# Minibinder variants against Csm2

The target was the CRISPR system Cms protein Csm2 from Cyanobacterium aponinum.

Target sequence: MDKPRLNQPPNRGNITQKTQNSNKNNNSQNKSEGQKQTNMTSTQTILNSLKNTETFKEYPIRDLVKHSEEFGRYLKNQRLETNQIRKFLDAINRLKVKLTQAGENEDKAQLFRLVEPEIVLLKPKLAYAAARVDAAKPLSEVMAQVIDKVQSLDDFERLVQFIESIIAYHKAAGGK

Starting binder: SLRAAVRRFVARYRPELHRFLRKAGFTDGIIAGLSDENLENLIEDIAEDFIEHNPSDELSLDEQLEDLLDRLMALANSDD

Here is the predicted structure of the unmutated complex.
């Protein structure tokens, strides 16, 4: 819009020079101080949030969206391709279909106990893919922690929202 | 069929599969609660991925699953 750029919107006179001057002033210092900045990897951001989450439905939805966007882009930059984790994604889709077909008459706690083995077995399925493909290791690490916090169908529903958001943002970043 | 080979594999190598699952972080209580079908579904997915990435015209499905077992045991025996 018409808000000025934070970094010296070029418009107050010789805009490009401020960019060049900051380049000269900051390159050495940015390298040193950038290395000591507290920025965490996208993986570490999620893992830290999970430490404060007892069950996955408690993961704040706004953080879920923000973190999954950053993580999807991170995984694309690590060159993850979704066909490398296809069995994991297919297993999640089969679970979604099974839960949709169970209908509204099922006791949710009983239904969760019936599908819980399939949910926990998502972990070794993804770990196997990550053993073959280094690019899948960050996803395997994150999802193992997420699966450990799935104790109800509501938790699983949040897990599905999370992985679908990651995959969507991975594709939006140009991932295959 | 692959499912039939997987069923034989799980029946024969359950202790080895339990070792793989323990390395993957499962407690003995959780492992004891897994049905044959749970393990067969897991192994079928892993086996399809393994065969896709390690195709062979010479080996039967049972023999290919023996190669998969070696891969799983290598993963289960990696040191902490």
């Amino acid at each position: 819009m018409d808000k000025p750029r934070l970094n010296q919107p070029p418009n107050r006179g010789n805009i490009t020079q401020k960019t060049q001057n900051s380049n000269k002033n900051n390159n050495s210092q940015n390298k040193s101080e950038g290395q000591k900045q507290t920025n965490m990897t996208s993986t570490q951001t999620i893992l830290n949030s999970l430490k404060n989450t007892e069950t996955f439905k408690e993961y704040p939805i706004r953080d879920l969206v923000k973190h999954s966007e950053e993580f999807g882009r991170y995984l694309k930059n690590q060159r993850l391709e979704t066909n490398q984790i296809r069995k994991f994604l297919d297993a999640i889709n089969r679970l979604k279909v099974k839960l949709t077909q169970a209908g509204e008459n099922e006791d949710k706690a009983q239904l969760f106990r019936l599908v819980e083995p399939e949910i926990v077995l998502l972990k070794p399925k993804l770990a196997y893919a990550a053993a073959r493909v280094d690019a899948a290791k960050p996803l395997s690490e994150v999802m193992a922690q997420v699966i450990d916090k799935v104790q109800s169908l509501d938790d699983f529903e949040r897990l599905v929202q999370f992985i679908e958001s990651i995959i969507a943002y991975h594709k939006a970043a140009g991932g295959k | 069929s692959l499912r039939a080979a997987v069923r034989r594999f799980v029946a024969r190598y359950r202790p080895e599969l339990h070792r793989f699952l323990r390395k993957a972080g499962f407690t003995d209580g959780i492992i004891a609660g897994l049905s044959d079908e749970n393990l067969e579904n897991l192994i079928e997915d892993i086996a399809e991925d393994f065969i896709e990435h390690n195709p062979s015209d010479e080996l039967s499905l049972d023999e290919q699953l023996e190669d998969l077992l070696d891969r799983l045991m290598a993963l289960a025996n990696s040191d902490d």

All structures and outcomes below were computed, and none was confirmed by experiment.

## 1. Asp45 to Tyr and Leu75 to Trp

In binder helix 3, Asp45 formed salt bridges with target Arg94 and Lys125 and rested against Lys87. In helix 4, Leu75 touched target Tyr128 and Ala131. Under the two mutations, predicted affinity went down.

Tyr45 lay against target Lys87, Phe88, Ala91 and Lys125 without either salt bridge, and Trp75 made no stable contact. Removing an acid from this basic patch was a plausible cause, though either mutation could have contributed.

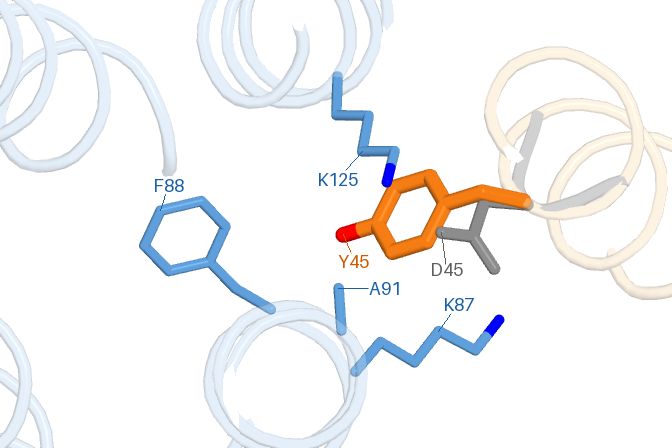
Asp45 to Tyr near target Lys87, Phe88, Ala91 and Lys125, with the old binder overlaid on the new pose (old side chain gray, new orange, target residues blue). Only one of the repeated predictions is pictured each time, with dashes for its possible hydrogen bonds; the text goes by what most predictions agree on, which may be fewer bonds.

## 2. Asp45 to Glu

This design lengthened the binder acid that paired with target Arg94 and Lys125. Our model estimated that the mutation greatly diminished binding.

Glu45 kept both salt bridges but lost the packing against target Lys87 and Lys125. Charge alone was apparently not enough, and the extra methylene may have spoiled a close fit.

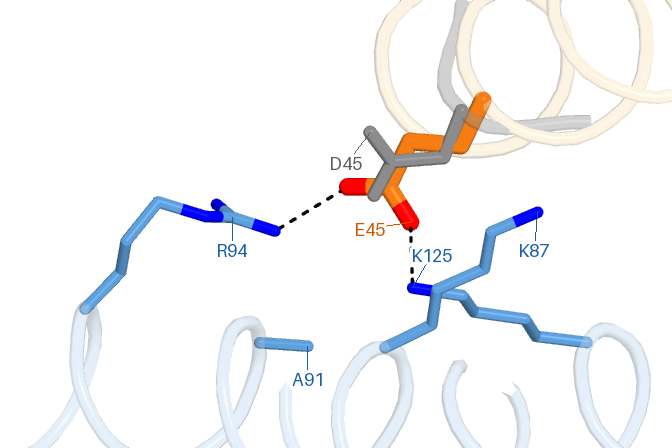
Asp45 to Glu, with target Lys87, Ala91, Arg94 and Lys125.

## 3. Asp49 to Tyr

One turn along helix 3, binder Asp49 touched target Tyr128 and formed a salt bridge with Arg132. Introduced into the binder, Tyr gave a predicted affinity that was severely compromised.

The binder could not be placed reliably, so there were no new contacts to interpret. Losing the charge pair and adding a bulky ring were both possible causes.

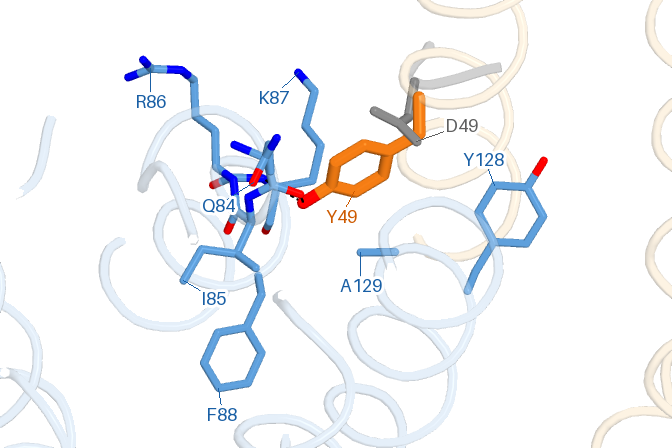
Asp49 to Tyr, with target residues including Arg86, Lys87 and Tyr128.

## 4. His53 to Gln and Leu68 to Phe

Binder His53, in helix 3, leaned on target Arg132, while Leu68, in helix 4, met target Tyr128. Applied together, the mutations yielded a much looser binder in the prediction.

Both new residues kept those partners. However, binder Asp49 left target Tyr128 and Arg132 for Lys87, and binder Leu42 lost target Lys125. The damage may therefore have been indirect, and could not be assigned to either mutation.

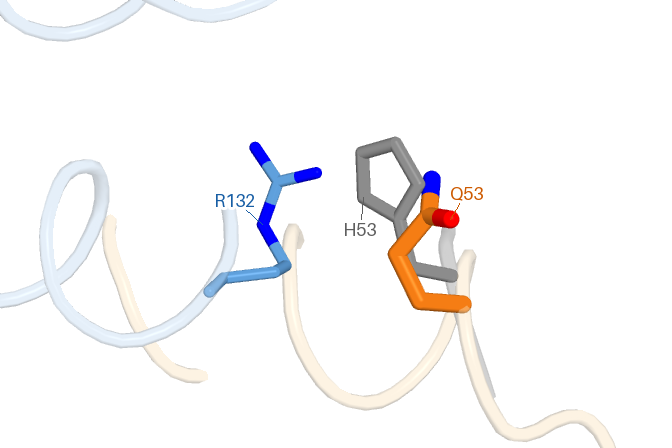
His53 to Gln, with target Arg132.

## 5. Ala24 to Val and Ile30 to Glu

Binder Ala24, in helix 1, only grazed target Pro124, and Ile30, in helix 2, had no consistent partner. Relative to the running best, still the starting binder, the pair was predicted to be strongly beneficial for binding. Both mutations were carried forward.

Val24 reached target Lys123, Pro124 and Ala127, while Glu30 just brushed target Val120. Valine's two extra methyl groups plausibly filled a gap, and glutamate may have suited an exposed position near a basic target. Neither was tested alone.

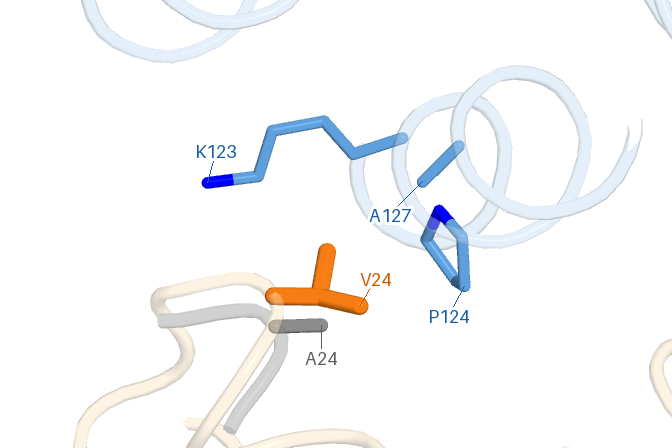
Ala24 to Val, with target Lys123, Pro124 and Ala127.

## 6. Asp45 to Glu

In the new running best, Asp45 still touched target Lys87 and bridged to Arg94 and Lys125. Under the mutation to Glu, computed affinity went down.

Glu45 held both salt bridges and this time packed against target Lys125, but again lost Lys87. Two losses on different backgrounds suggested that the site preferred the shorter acid.

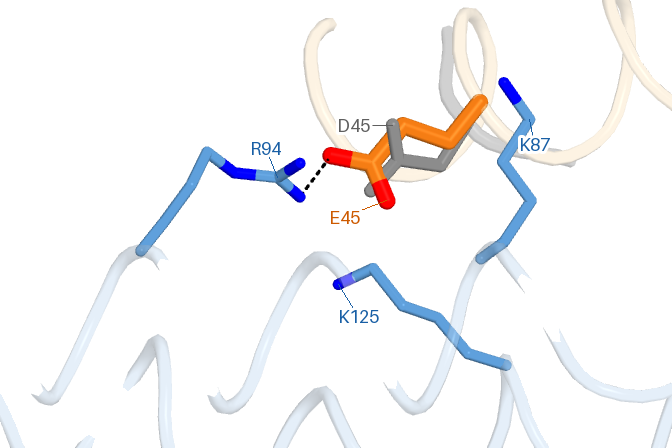
Asp45 to Glu, with target Lys87, Arg94 and Lys125.

## 7. Leu42 to Ile and Leu72 to Phe

Binder Leu42, in helix 3, sat on target Pro124 and Lys125, and Leu72, in helix 4, on target Tyr128. Our model estimated that the mutations left binding about the same, so neither was kept.

Ile42 touched target Leu121 and Lys125, while Phe72 had no lasting contact. Binder Asp49 gained a salt bridge to target Lys87 and a hydrogen bond to Tyr128, but binder Val24, Phe26 and Asp45 lost some packing. Gains and losses may have cancelled.

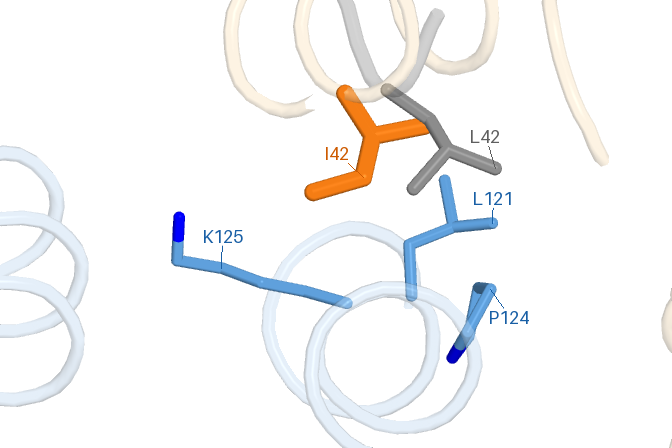
Leu42 to Ile, with target Leu121, Pro124 and Lys125.

## 8. Leu75 to Trp

In the running best, Leu75 touched only target Ala131. Introduced alone, Trp gave a predicted affinity that was conserved, and Leu stayed.

Trp75 also met target Ala131, with a shift in the binder's pose. The position seemed able to accommodate bulk, which pointed toward Asp45 to Tyr as the problem in design 1, although the background differed.

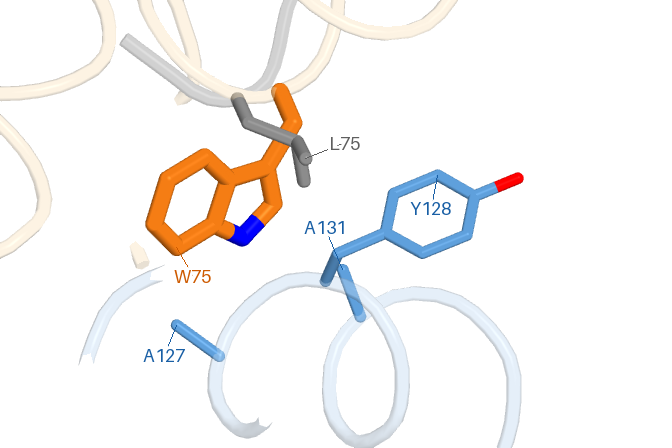
Leu75 to Trp, with target Ala127, Tyr128 and Ala131.

## 9. Val24 to Thr and Asp45 to Arg

Binder Val24 covered target Lys123, Pro124 and Ala127, and binder Asp45 paired with target Arg94 and Lys125. Applied to this binder, the mutations yielded far looser predicted binding.

No trustworthy pose emerged. Arg would have brought positive charge into a positive patch, and Thr a hydroxyl into a largely nonpolar contact, so either could have hurt.

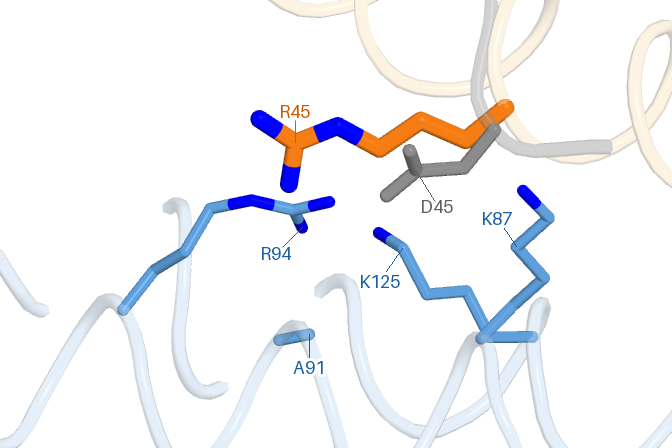
Asp45 to Arg, with target Lys87, Ala91, Arg94 and Lys125.

## 10. Ile46 to Leu

Binder Ile46, in helix 3, lay against target Tyr128. Relative to the running best, Leu was predicted to be neutral for binding and was not kept.

Leu46 held the same contact, and binder Asp49 picked up packing with target Lys87. The tyrosine ring seemed indifferent to where this aliphatic side chain branched.

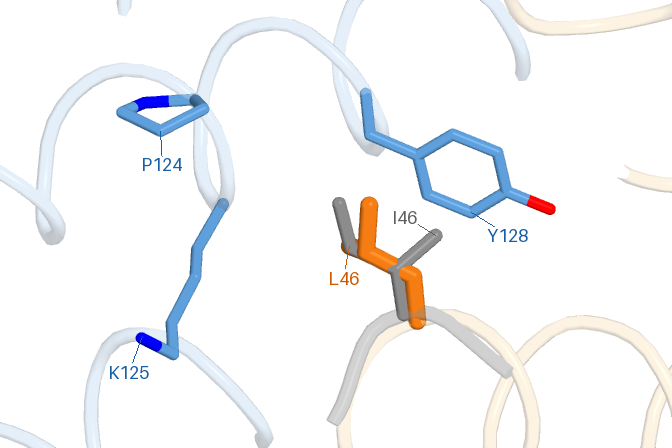
Ile46 to Leu, with target Pro124, Lys125 and Tyr128.

## 11. His53 to Trp and Leu75 to Tyr

Binder His53 rested on target Arg132, and binder Leu75 on target Ala131. Under the two mutations, modelled affinity held steady, leaving the running best unchanged.

Each aromatic replacement kept its predecessor's partner. The larger rings found no additional ones, which may explain why the extra size brought nothing.

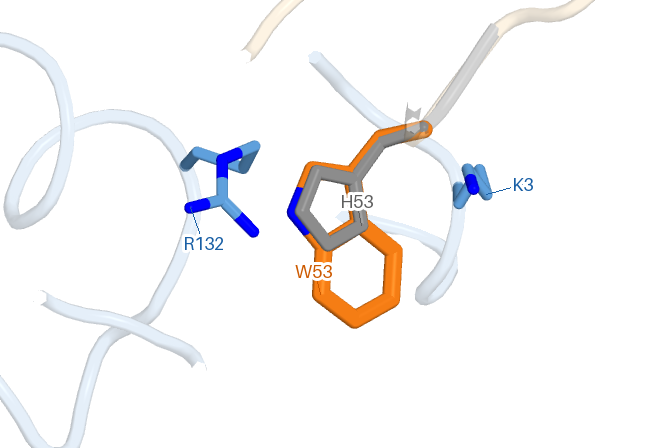
His53 to Trp, with target Lys3 and Arg132 and the old binder overlaid on the new pose.

## 12. Gly25 to Asp and Phe50 to Val

Gly25, in the loop after binder helix 1, lightly touched target Lys123, and Phe50, in helix 3, packed against target Tyr128. Our model estimated that the mutations sharply diminished binding.

Asp25 made no stable contact despite the nearby lysine, while Val50 still met target Tyr128. The pose shifted, and binder Val24 and Phe26 both lost target Lys123. The loop may have needed glycine's backbone freedom, or the smaller Val50 may have given less support; this design could not separate the two.

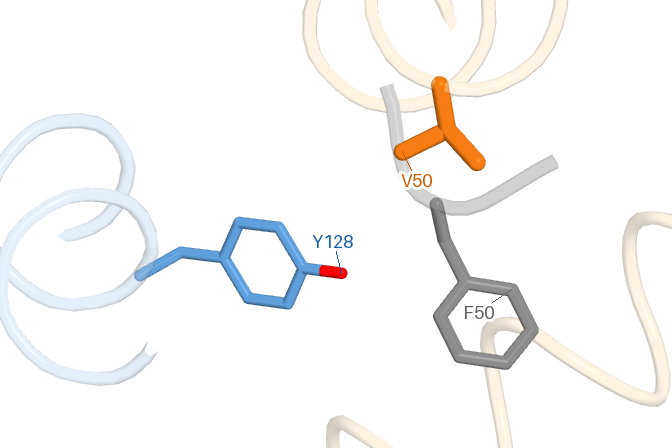
Phe50 to Val, with target Tyr128.

## 13. Leu42 to Ser and Asp45 to Tyr

Binder Leu42 contacted target Pro124 and Lys125, a turn away from the salt bridges of binder Asp45. Introduced together, the mutations gave a computed affinity that was badly compromised.

Ser42 touched only target Leu121, and Tyr45 lay on target Lys87 and Lys125 without charge pairing. Binder Glu52 also lost its salt bridge to target Arg86. The likely cost was giving up nonpolar packing and electrostatic attraction at once.

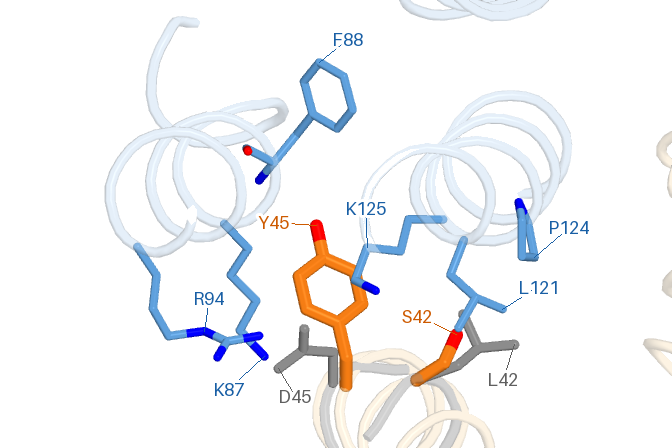
Leu42 to Ser and Asp45 to Tyr, with target Lys87, Phe88, Arg94, Leu121, Pro124 and Lys125.

## 14. Phe26 to Ile

Binder Phe26, in the loop after helix 1, spanned target Val120, Leu121, Lys123 and Pro124. Applied to this binder, the mutation yielded tighter predicted binding, and the design became the running best.

Ile26 kept all those partners except Leu121. The backbone of binder Gly25 gained a hydrogen bond to target Lys123, which binder Val24 no longer touched, and binder Glu30 settled onto target Val120. The smaller, branched side chain probably let the loop sit more favorably against the target helix.

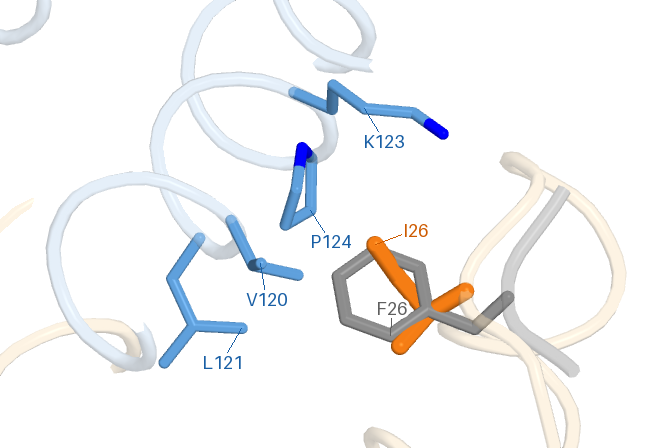
Phe26 to Ile, with target Val120, Leu121, Lys123 and Pro124.

## 15. Leu34 to Phe and Leu75 to Ile

Binder Leu34, in the loop before helix 3, touched target Pro117 and Leu121, and binder Leu75 met target Ala131. Relative to the running best, the pair was expected to be neutral for binding and was not carried forward.

Phe34 added target Val120 and Ile75 added target Tyr128, but binder Ile26, Leu42 and Glu48 each lost packing. Contact seemed to have been redistributed without net benefit.

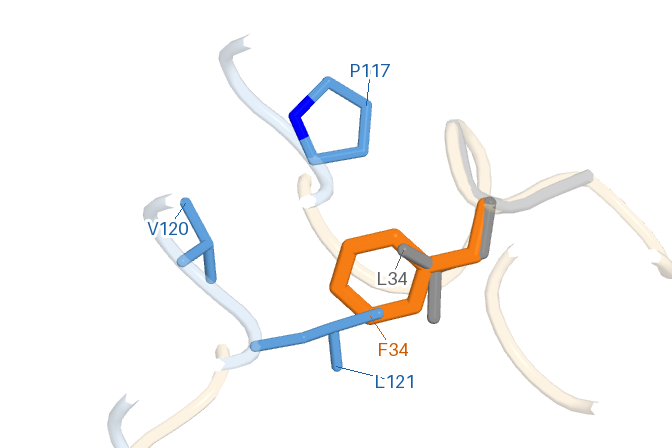
Leu34 to Phe, with target Pro117, Val120 and Leu121.

## 16. Asn38 to Lys and Arg71 to Met

Binder Asn38, in helix 3, skimmed target Pro117, Glu118 and Leu121, and Arg71, in helix 4, hardly reached target Tyr128. Under these mutations, predicted affinity held steady, and neither was kept.

Lys38 lay against target Glu118 without a salt bridge, and Met71 touched target Tyr128, Ala131 and Arg132. Binder Asp49 and the Phe50 backbone gained hydrogen bonds to target Tyr128, while binder His53 lost its hydrogen bond to target Arg132 and binder Leu34 and Glu48 lost packing. The contacts did not clearly explain the lack of gain.

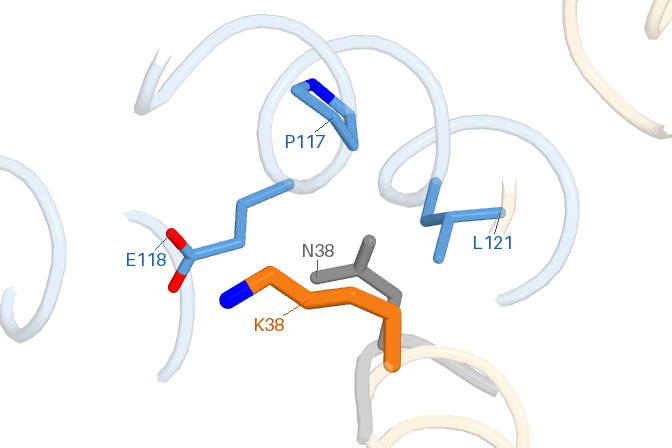
Asn38 to Lys, with target Pro117, Glu118 and Leu121.

## 17. Ile46 to Val

Binder Ile46 still rested on target Tyr128. Our model estimated that shortening it to Val did not appreciably change binding, so Ile stayed.

Val46 kept that contact, although binder Glu48 lost its packing with target Lys87. Together with design 10, this suggested that several aliphatic shapes served equally well here.

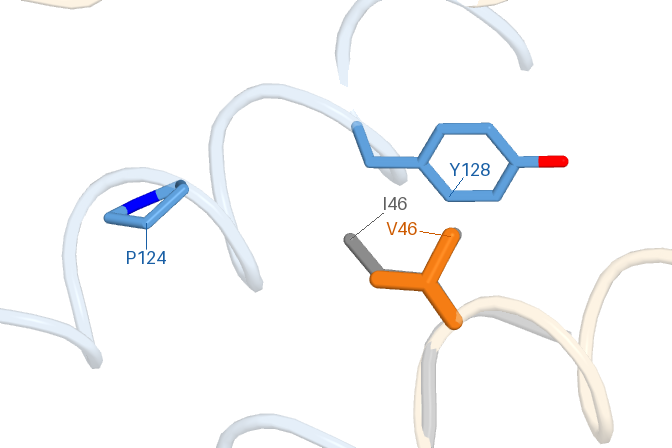
Ile46 to Val, with target Pro124 and Tyr128.

## The best design and what the target wanted

Design 14 was the best overall, with predicted binding far better than that of the starting binder. It carried Ala24 to Val, Phe26 to Ile and Ile30 to Glu.

Final binder: SLRAAVRRFVARYRPELHRFLRKVGITDGEIAGLSDENLENLIEDIAEDFIEHNPSDELSLDEQLEDLLDRLMALANSDD

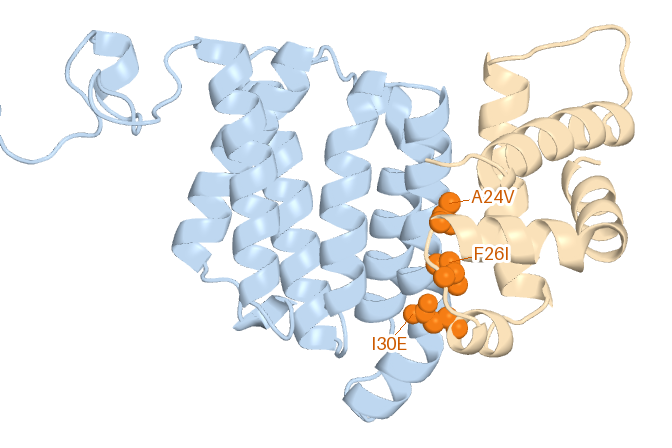
The whole final complex, with the target pale blue, the binder pale orange and the side chains that differ from the start as orange spheres.

The predictions favored acids along binder helix 3, facing the target's basic residues: Asp45 with target Arg94 and Lys125, Glu48 with target Lys87, Asp49 with target Arg132, and Glu52 with target Arg86. Length mattered at position 45, where even Glu fared worse.

Around target Val120 to Ala127, they favored compact nonpolar side chains on the binder: Ile26, and Val24, which arrived together with Glu30. Binder Phe20, Leu21, Leu34 and Leu42 completed this patch, and Gly25 supplied a backbone hydrogen bond. Binder Ile46, Phe50, Leu68 and Leu72 gave target Tyr128 a nonpolar surround. Position 46 accepted Leu or Val, and position 75 accepted bulky replacements, without predicted gain.

The predictions argued against lengthening Asp45 or putting Tyr at 49. On the less direct evidence of paired mutations, they also disfavored Tyr or Arg at 45, polar residues at 24 or 42, Asp25 with Val50, and Gln53 with Phe68.